Nanobody variants against HutD

The target was the HutD protein from Hyphomicrobiales: MTILASARYRRMPWKNGGGETAEIAVFPPNAGLEEFGWRISMAHVATDGLFSAFPGIDRTLTVIEGDGIVLDFEGKVTTARLTAADAPFAFAGDVAAECRLLAGPITDLNVMTRRAAFQHHVRRLRLDGAQALEKGETTIVFALTPLAVRSDAEAETLAPRDALILDGDVILEPVAASGEALLIEIDTV

The starting nanobody, numbered sequentially along its chain, was: ELQLVESGGGLVQAGGSLTVSCAASGDFASYNVKGWSRQAPGKERELVAEIYRDGIIFYADTVKGRFTISRDNAKNTLYLQMNSLKPEDTAMYYCAAYELDGGGLGDYHWGQGTQVTVSG

Folding the sequences together gives this model.
């Protein structure tokens, strides 16, 4: 199993001072922003602002901290209101959105796949006890609370905001009475 | 507003070398990502190289080992040194810069491009 510690994420403050992006994982390794097949990032969003269009990219955005945001998509009449209580929100990145904070800064987790080569699905896991996870093509667990992880060969812990890339099947357990994570599955198309 | 002007393109024989430059007006050094893309006739624009504000560099596989991206923040200039040029490198070369935003990538600022033609 491969653990990506959140203290080691590459962090990139935005030029306008309105936030910061932390790169969690990218495929192929070391791919740039126009060459990745898939990318996982975490963002701190401190001000209202633009979510620029990213053509050919499917995205899932999950609010993990803060009171939430509203996304107003360019040329659309509908909006998306997203809080930390909401499910991960999937949308096509082809259209820009205006982001408004509901009540102060938020943190989100963002999964991007190049539509022509990859697809993905993100769901919340709520853990009241041990839960077995089967490895898919690419299976990534993003911890929201402290979690214990074990396989046949290894036992490790995830701090909040650490990521786990599965090498095989694992068992997740909450460290406290309950725990939470995001389960990210990425498959070639 | 950031404005980008490329220069240094021209006609060069296969096996030759050429440096293209991108002069910026405005606050260029603080942009999160700066880079070069190219577009050959009848093809989609493709990434050539990127340099991040923290100094990390990425190259497309097709140019790796032959091209070198560099920057001079004091001169507000981005460079692409192209060696061992091939006819396949013939394209319009575009300088770009972008800042990050809430989606992890902000809007691009593009120059008008400089033509590089590799003959022979």
């Amino acid at each position: 199993m491969t653990i990506l510690a959140s203290a080691r994420y590459r962090r990139m403050p935005w030029k306008n001072g309105g936030g910061e992006t932390a790169e969690i994982a990218v495929f192929p390794p070391n791919a740039g922003l126009e060459e990745f097949g898939w990318r996982i990032s975490m963002a701190h969003v401190a001000t209202d602002g633009l979510f620029s269009a990213f053509p050919g990219i499917d995205r899932t955005l999950t609010v993990i901290e803060g009171d939430g945001i509203v996304l107003d998509f360019e040329g659309k009449v509908t909006t998306a209101r997203l809080t930390a209580a909401d499910a991960p929100f999937a949308f096509a990145g082809d259209v820009a959105a205006e982001c408004r904070l509901l009540a102060g800064p938020i943190t989100d987790l963002n999964v991007m796949t190049r539509r022509a080569a990859f697809q993905h699905h993100v769901r919340r896991l709520r853990l009241d006890g041990a839960q077995a996870l089967e490895k898919g093509e690419t299976t990534i667990v993003f911890a929201l609370t402290p979690l214990a992880v074990r396989s046949d060969a290894e036992a490790e812990t995830l701090a909040p905001r650490d990521a786990l890339i599965l090498d095989g099947d694992v068992i997740l357990e909450p460290v406290a009475a309950s725990g939470e994570a995001l389960l990210i599955e990425i498959d070639t198309v | 507003e950031l404005q980008l002007v490329e220069s240094g393109g021209g006609l060069v024989q296969a096996g030759g070398s050429l440096t293209v430059s991108c002069a910026a007006s405005g606050d260029f050094a603080s942009y999160n990502v700066k880079g070069w893309s190219r577009q050959a006739p009848g093809k989609e624009r493709e990434l050539v190289a990127e340099i991040y504000r923290d100094g990390i560099i990425f190259y497309a596989d097709t140019v790796k080992g032959r091209f070198t991206i560099s920057r001079d923040n004091a001169k507000n200039t981005l460079y692409l040194q192209m060696n061992s040029l091939k006819p396949e490198d013939t394209a319009m070369y575009y300088c770009a810069a972008y800042e990050l935003d809430g989606g992890g990538l902000g809007d691009y600022h593009w120059g008008q491009g400089t033509q590089v033609t590799v003959s022979g």

Nothing was tested at the bench; all structures and all effects on binding were computed.

1. Predicted affinity for the E50→H/Y52→H variant went down relative to the starting nanobody, which remained the baseline. Both positions lay in CDR2, where Y52 had packed against target R10 and M12 and E50 had grazed target G32. Histidine offered a smaller, more polar ring at one site and removed a negative charge at the other. Either could have mattered, but the variant could not be placed reliably on HutD, so its contacts were unknown.

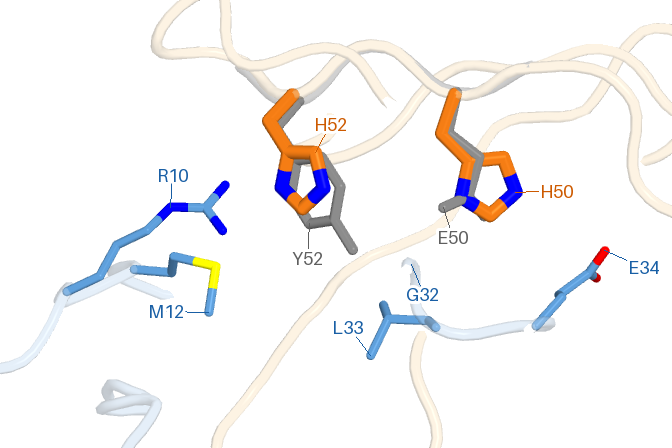
E50→H/Y52→H is overlaid on the baseline pose near target R10, M12 and G32, with old side chains gray, new ones orange and target residues blue. Dashes in these pictures mark polar contacts in a single prediction; a bond that most other predictions lack is treated as absent in the text.

2. As a result of Y52→S/G102→L, computed affinity decreased. Serine removed the ring that had rested on target R10 and M12, while leucine added bulk in CDR3, where G102 had lightly touched target W14, L50, F51 and R59. No dependable complex emerged, leaving lost packing and crowding as possible explanations.

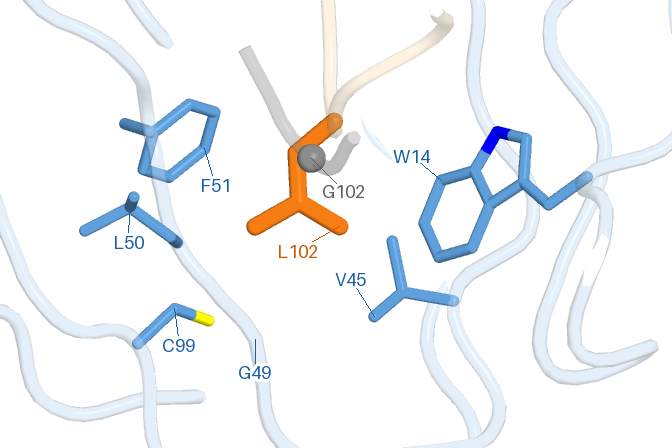
G102→L is shown with target W14, L50 and F51.

3. With S30→Q/Y98→A installed, the nanobody was predicted to be an inferior binder. S30 in CDR1 had lain against target K15, and Y98 in CDR3 against target L33. Alanine probably could not replace the tyrosine's nonpolar surface, although the longer glutamine might also have interfered. The new binding geometry was uncertain.

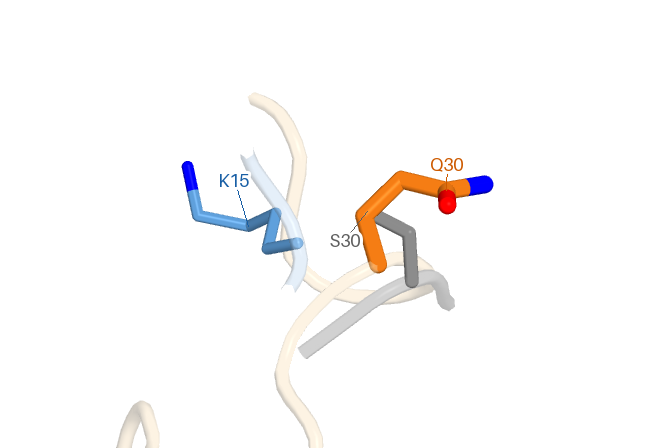
S30→Q is shown beside target K15.

4. The R53→M/D54→M variant was set against the baseline, and its modelled binding was inferior. In CDR2, R53 had hydrogen-bonded to the backbone of target P13, and D54 had formed a salt bridge with target R10. Uncharged methionine could reproduce neither interaction, a plausible cause of the decline, though there was no trustworthy structure to check.

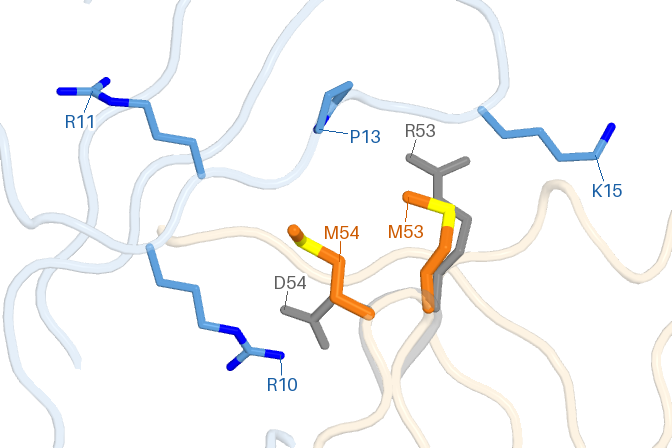
R53→M/D54→M is overlaid on the baseline pose near target R10, R11, P13 and K15.

5. For Y52→F/F58→Y, expected affinity was lower than the baseline's. One CDR2 ring, which had contacted target R10 and M12, lost its hydroxyl; the other, which had brushed target R10 and N30, gained one. The variant's position was unresolved, and the old contacts did not explain why such conservative mutations were unfavorable.

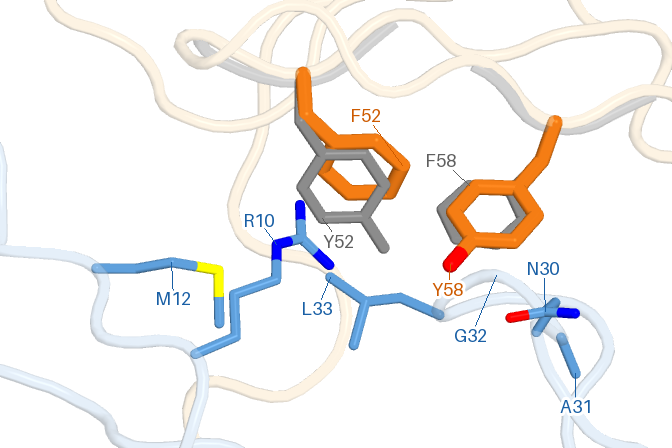
Y52→F/F58→Y is superimposed on the baseline pose beside target R10, M12 and N30.

6. Predicted affinity for the F58→Y/D101→N variant fell. D101 in CDR3 had packed against target S52 and hydrogen-bonded to its side chain and backbone, whereas F58 had only skimmed target R10 and N30. Asparagine kept the size of aspartate but changed its charge and hydrogen-bonding pattern. With no reliable pose, and F58→Y shared with trial 5, neither mutation could be singled out.

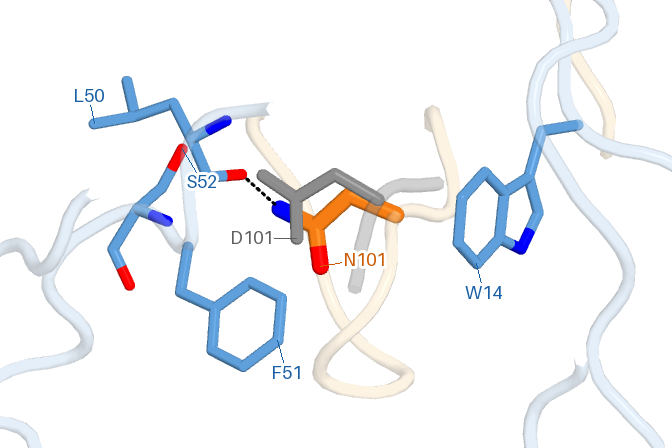
D101→N is shown with target W14, F51 and S52.

7. As a result of I56→L/E99→D, computed affinity increased, and both mutations entered the baseline. L56 in CDR2 packed against target R10, as isoleucine had. D99 in CDR3 kept the glutamate's contact with target K15 and added a hydrogen bond to its backbone. The shorter side chain may have positioned the same negative charge more suitably, although the reshaped hydrophobic residue at 56 could also have contributed.

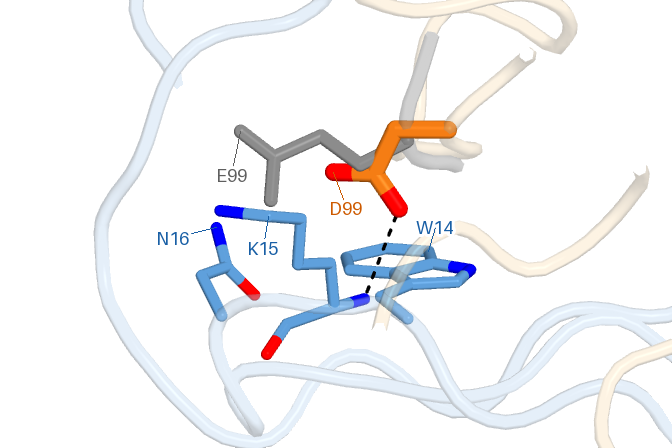
E99→D is shown beside target W14, K15 and N16.

8. With D99→V/Y108→K installed, the nanobody was expected to bind far more weakly, and its placement became uncertain. Valine lacked the carboxylate with which D99 had engaged target K15. Y108, also in CDR3, had by now only a marginal contact with target E34. Lysine might in principle have attracted that glutamate, but any such benefit apparently failed to offset the losses.

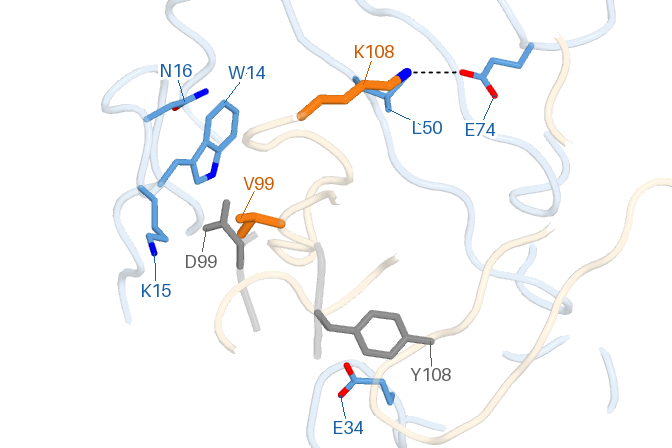
D99→V/Y108→K is shown with target W14, K15 and E34.

9. Compared with the baseline, L100→M/G102→I showed far inferior modelled binding. In CDR3, L100 had nestled against target M12 and W14, and the backbone of G102 in this baseline had hydrogen-bonded to target R59. Methionine preserved hydrophobic character, whereas branched isoleucine restricted a backbone that glycine had left flexible. A distorted loop was a reasonable inference, but no credible complex was available to confirm it.

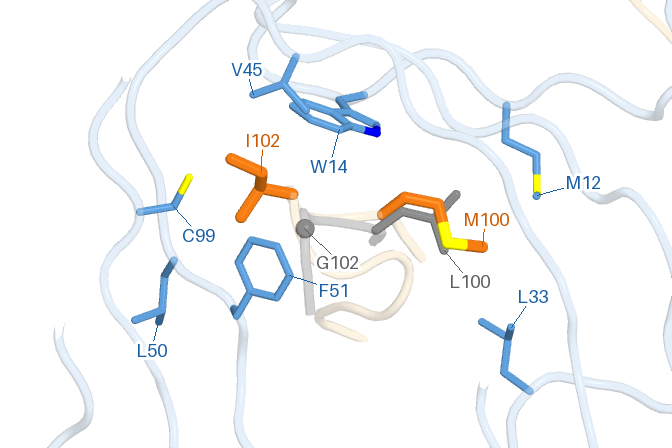
L100→M/G102→I is shown among target M12, W14, L50 and F51.

10. For G102→L/L105→M, predicted affinity was far lower than the baseline's. L105 in CDR3 had rested on target F54, and methionine substituted a more flexible nonpolar chain. Leucine again enlarged position 102, whose backbone had bonded to target R59. The new contacts could not be established, but repeated losses with different partner mutations suggested that this glycine tolerated bulk poorly.

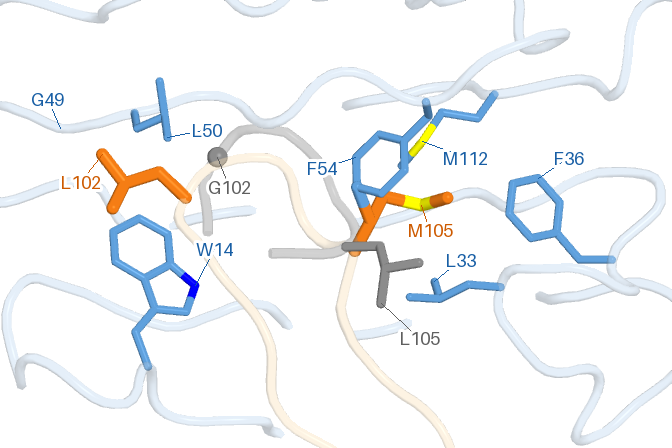
G102→L/L105→M is shown with target W14, L33, L50 and F54.

11. Computed affinity for the D101→E/G102→L variant dropped steeply. Glutamate lengthened the acidic side chain that had touched target F51 and hydrogen-bonded to target S52, while leucine replaced the glycine next to target R59. No convincing pose was obtained. Because every variant carrying G102→L had fared poorly, this trial said little about glutamate itself.

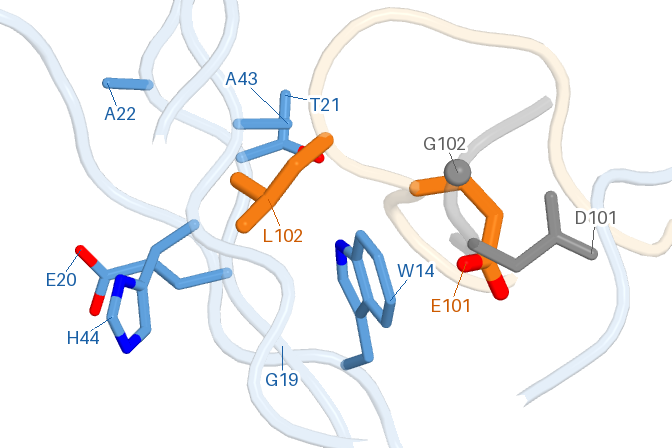
D101→E/G102→L is overlaid on the baseline pose near target W14, E20, T21 and H44.

12. As a result of G103→T/L105→S, expected affinity decreased greatly. The backbone of G103 in CDR3 had hydrogen-bonded to target R59, and L105 had lain against target F54. Threonine may have constrained the loop, while small, polar serine probably gave up hydrophobic packing. The modelled complex was too uncertain to distinguish these effects.

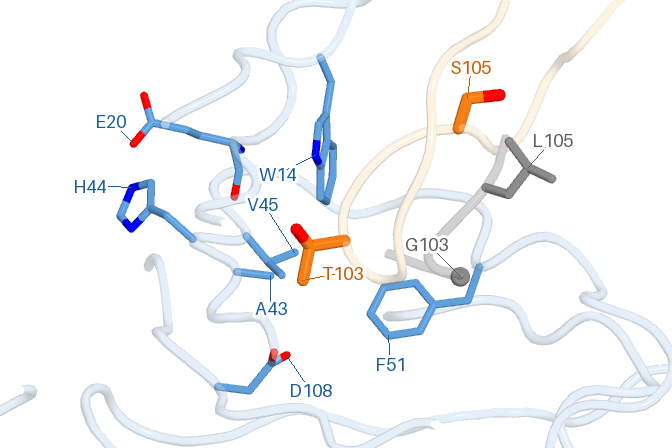
G103→T/L105→S is superimposed on the baseline pose near target W14, V45 and F51.

13. With D99→W/G104→H installed, the nanobody was predicted to be a much poorer binder, with no well-defined orientation on HutD. Tryptophan replaced the small acid that had bonded to the backbone of target K15. Histidine added a ring where G104 in CDR3 had skirted target L33, F54, R59 and M112. Both lost polar bonding and added bulk were plausible causes.

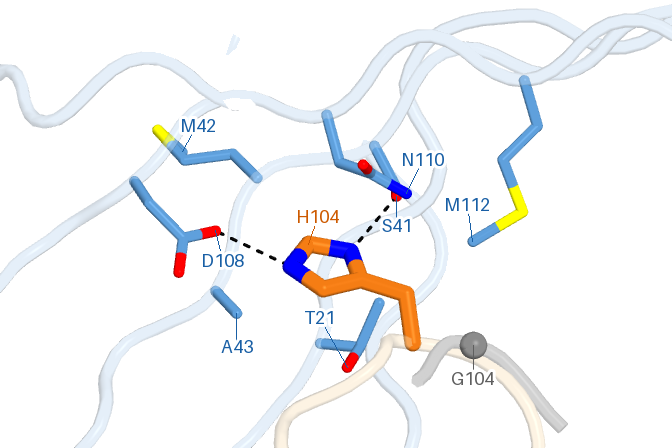
G104→H is shown with target M42, N110 and M112.

14. The Y31→F/G102→D variant was set against the baseline, and its computed binding was far inferior. Phenylalanine retained the CDR1 ring that had leaned on target K15, while aspartate replaced the glycine bonded to target R59. The pose was unresolved, but an acid had now fared poorly at 102 just as hydrophobic residues had, suggesting a need for glycine's small size or flexibility.

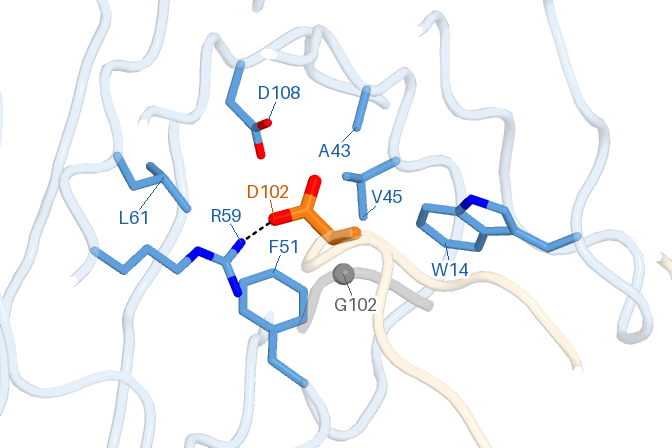
G102→D is shown beside target W14, F51 and R59.

15. For L100→V/D101→E, predicted affinity was far higher, and this variant became the baseline. V100 kept the packing against target M12 and W14 and gained a backbone-to-backbone hydrogen bond with target K15. E101 gave up the aspartate's contacts with target F51 and S52 and merely grazed target W14. The whole nanobody shifted: around target K15, it lost the D27 salt bridge and packing by S30 and Y31, but gained an S30 backbone hydrogen bond and packing by N32. Framework L47 also formed a backbone-to-backbone hydrogen bond with target N30. The benefit probably came from this reseating, though neither mutation was tested alone.

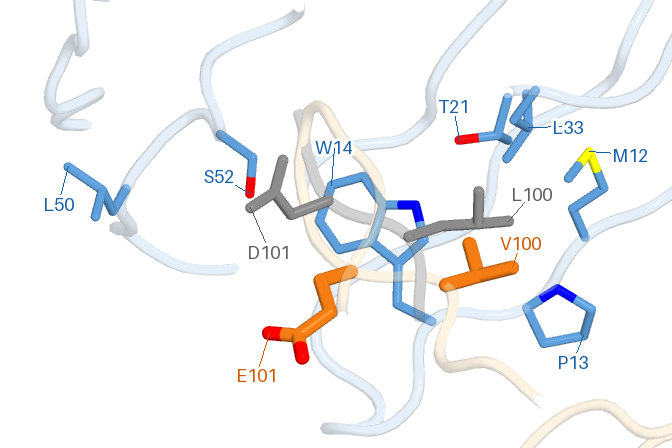
L100→V/D101→E is shown with target M12, W14 and S52.

16. Modelled affinity for the N32→D/E101→D variant went down sharply. In CDR1, N32 had hydrogen-bonded to the backbone of target P13; D32 bonded to that of target K15 instead and packed against target W14 and K15. D101 recovered its contacts with target F51 and S52, while nanobody R53 reached target K15 and nanobody Y98 reached target L33. However, S30 lost its bond to target K15, L56 its packing on target R11, and V100 its packing on target M12. The contacts gained apparently did not compensate for those disturbed.

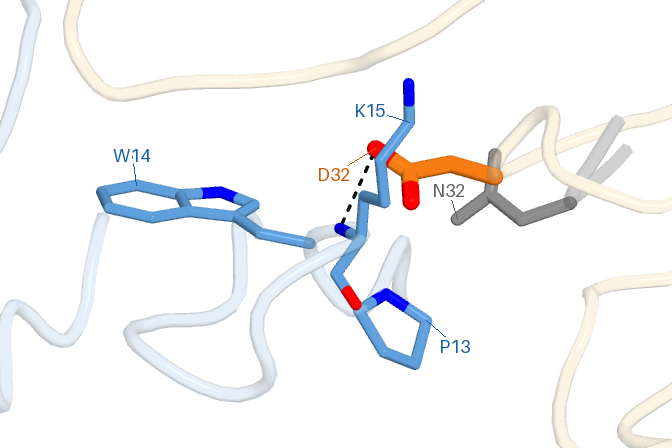
N32→D is shown beside target P13, W14 and K15.

17. As a result of E50→R/E101→M, computed affinity decreased greatly. In the shifted baseline, E50 had formed a salt bridge with target R10, so arginine probably turned attraction into repulsion. E101 had made only glancing contact with target W14, but without a reliable structure a cost from methionine could not be excluded.

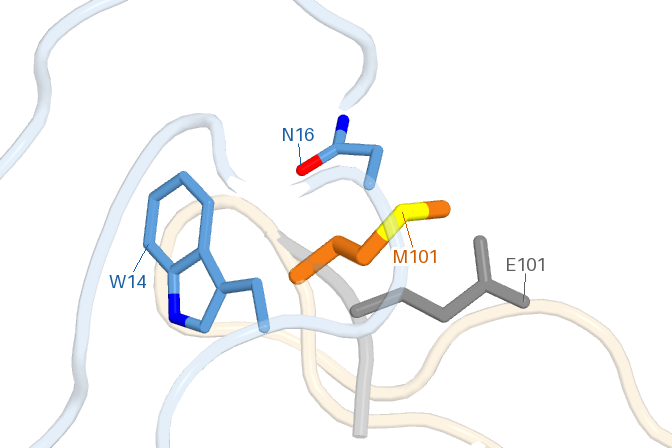
E101→M is shown near target W14 and N16.

18. With N32→L/F58→E installed, the nanobody was expected to be a far inferior binder. Leucine could not supply the side-chain hydrogen bond from N32 to the backbone of target P13. Glutamate removed the ring that now lay against target R10, and its complementary charge evidently did not rescue the pair. Either loss may have mattered, since the variant's own contacts remained undetermined.

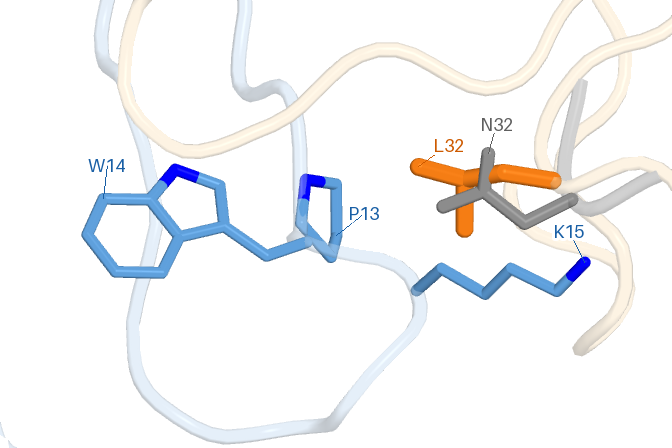
N32→L is overlaid on the baseline pose beside target P13, W14 and K15.

The best design overall came from trial 15 and carried I56→L/E99→D/L100→V/D101→E. It was predicted to bind far better than the starting nanobody, with moderate confidence in its modelled interface.

Its sequence was: ELQLVESGGGLVQAGGSLTVSCAASGDFASYNVKGWSRQAPGKERELVAEIYRDGLIFYADTVKGRFTISRDNAKNTLYLQMNSLKPEDTAMYYCAAYDVEGGGLGDYHWGQGTQVTVSG

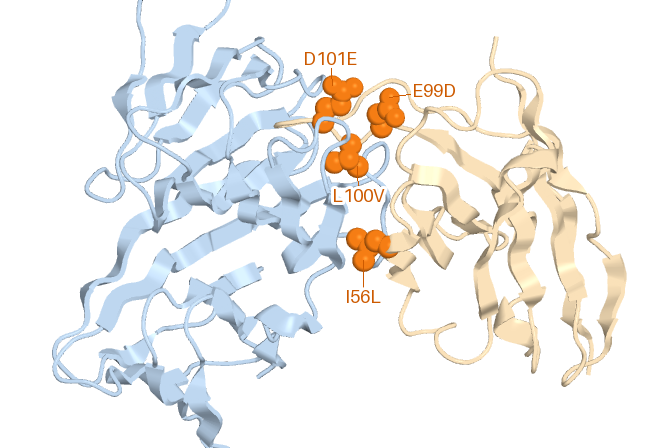
The final complex shows HutD in pale blue and the nanobody in pale orange, with the mutated side chains as orange spheres.

The predictions favored a binder centered on the target stretch from R10 to K15. Acids met the basic ends of that stretch, with nanobody E50 bridging to target R10 and nanobody D99 to target K15. Nonpolar and aromatic side chains covered its length: F58 on target R10, L56 on target R11 and P13, Y52 on target M12 and P13, and compact V100 on target M12 and W14. The amide of N32 bonded to the backbone of target P13, and the backbones of S30 and V100 bonded to target K15. Glutamate was favored at 101 in company with V100, despite making little contact.

A neighboring target loop supplied the rest of the modelled interface. L105 and Y108 of CDR3 packed against target L33 and E34, respectively. From the framework, E46 and L47 met target N30, W110 hydrogen-bonded to target E34, and basic R45 paired with target E35.

The predictions disfavored variants that replaced the nanobody's glycines at 102 to 104, substituted Y52, F58 or N32, removed the acid at 99, or reversed the charge at 50. Because every mutation was made with a partner, these preferences were better supported as combinations than as rules for single residues.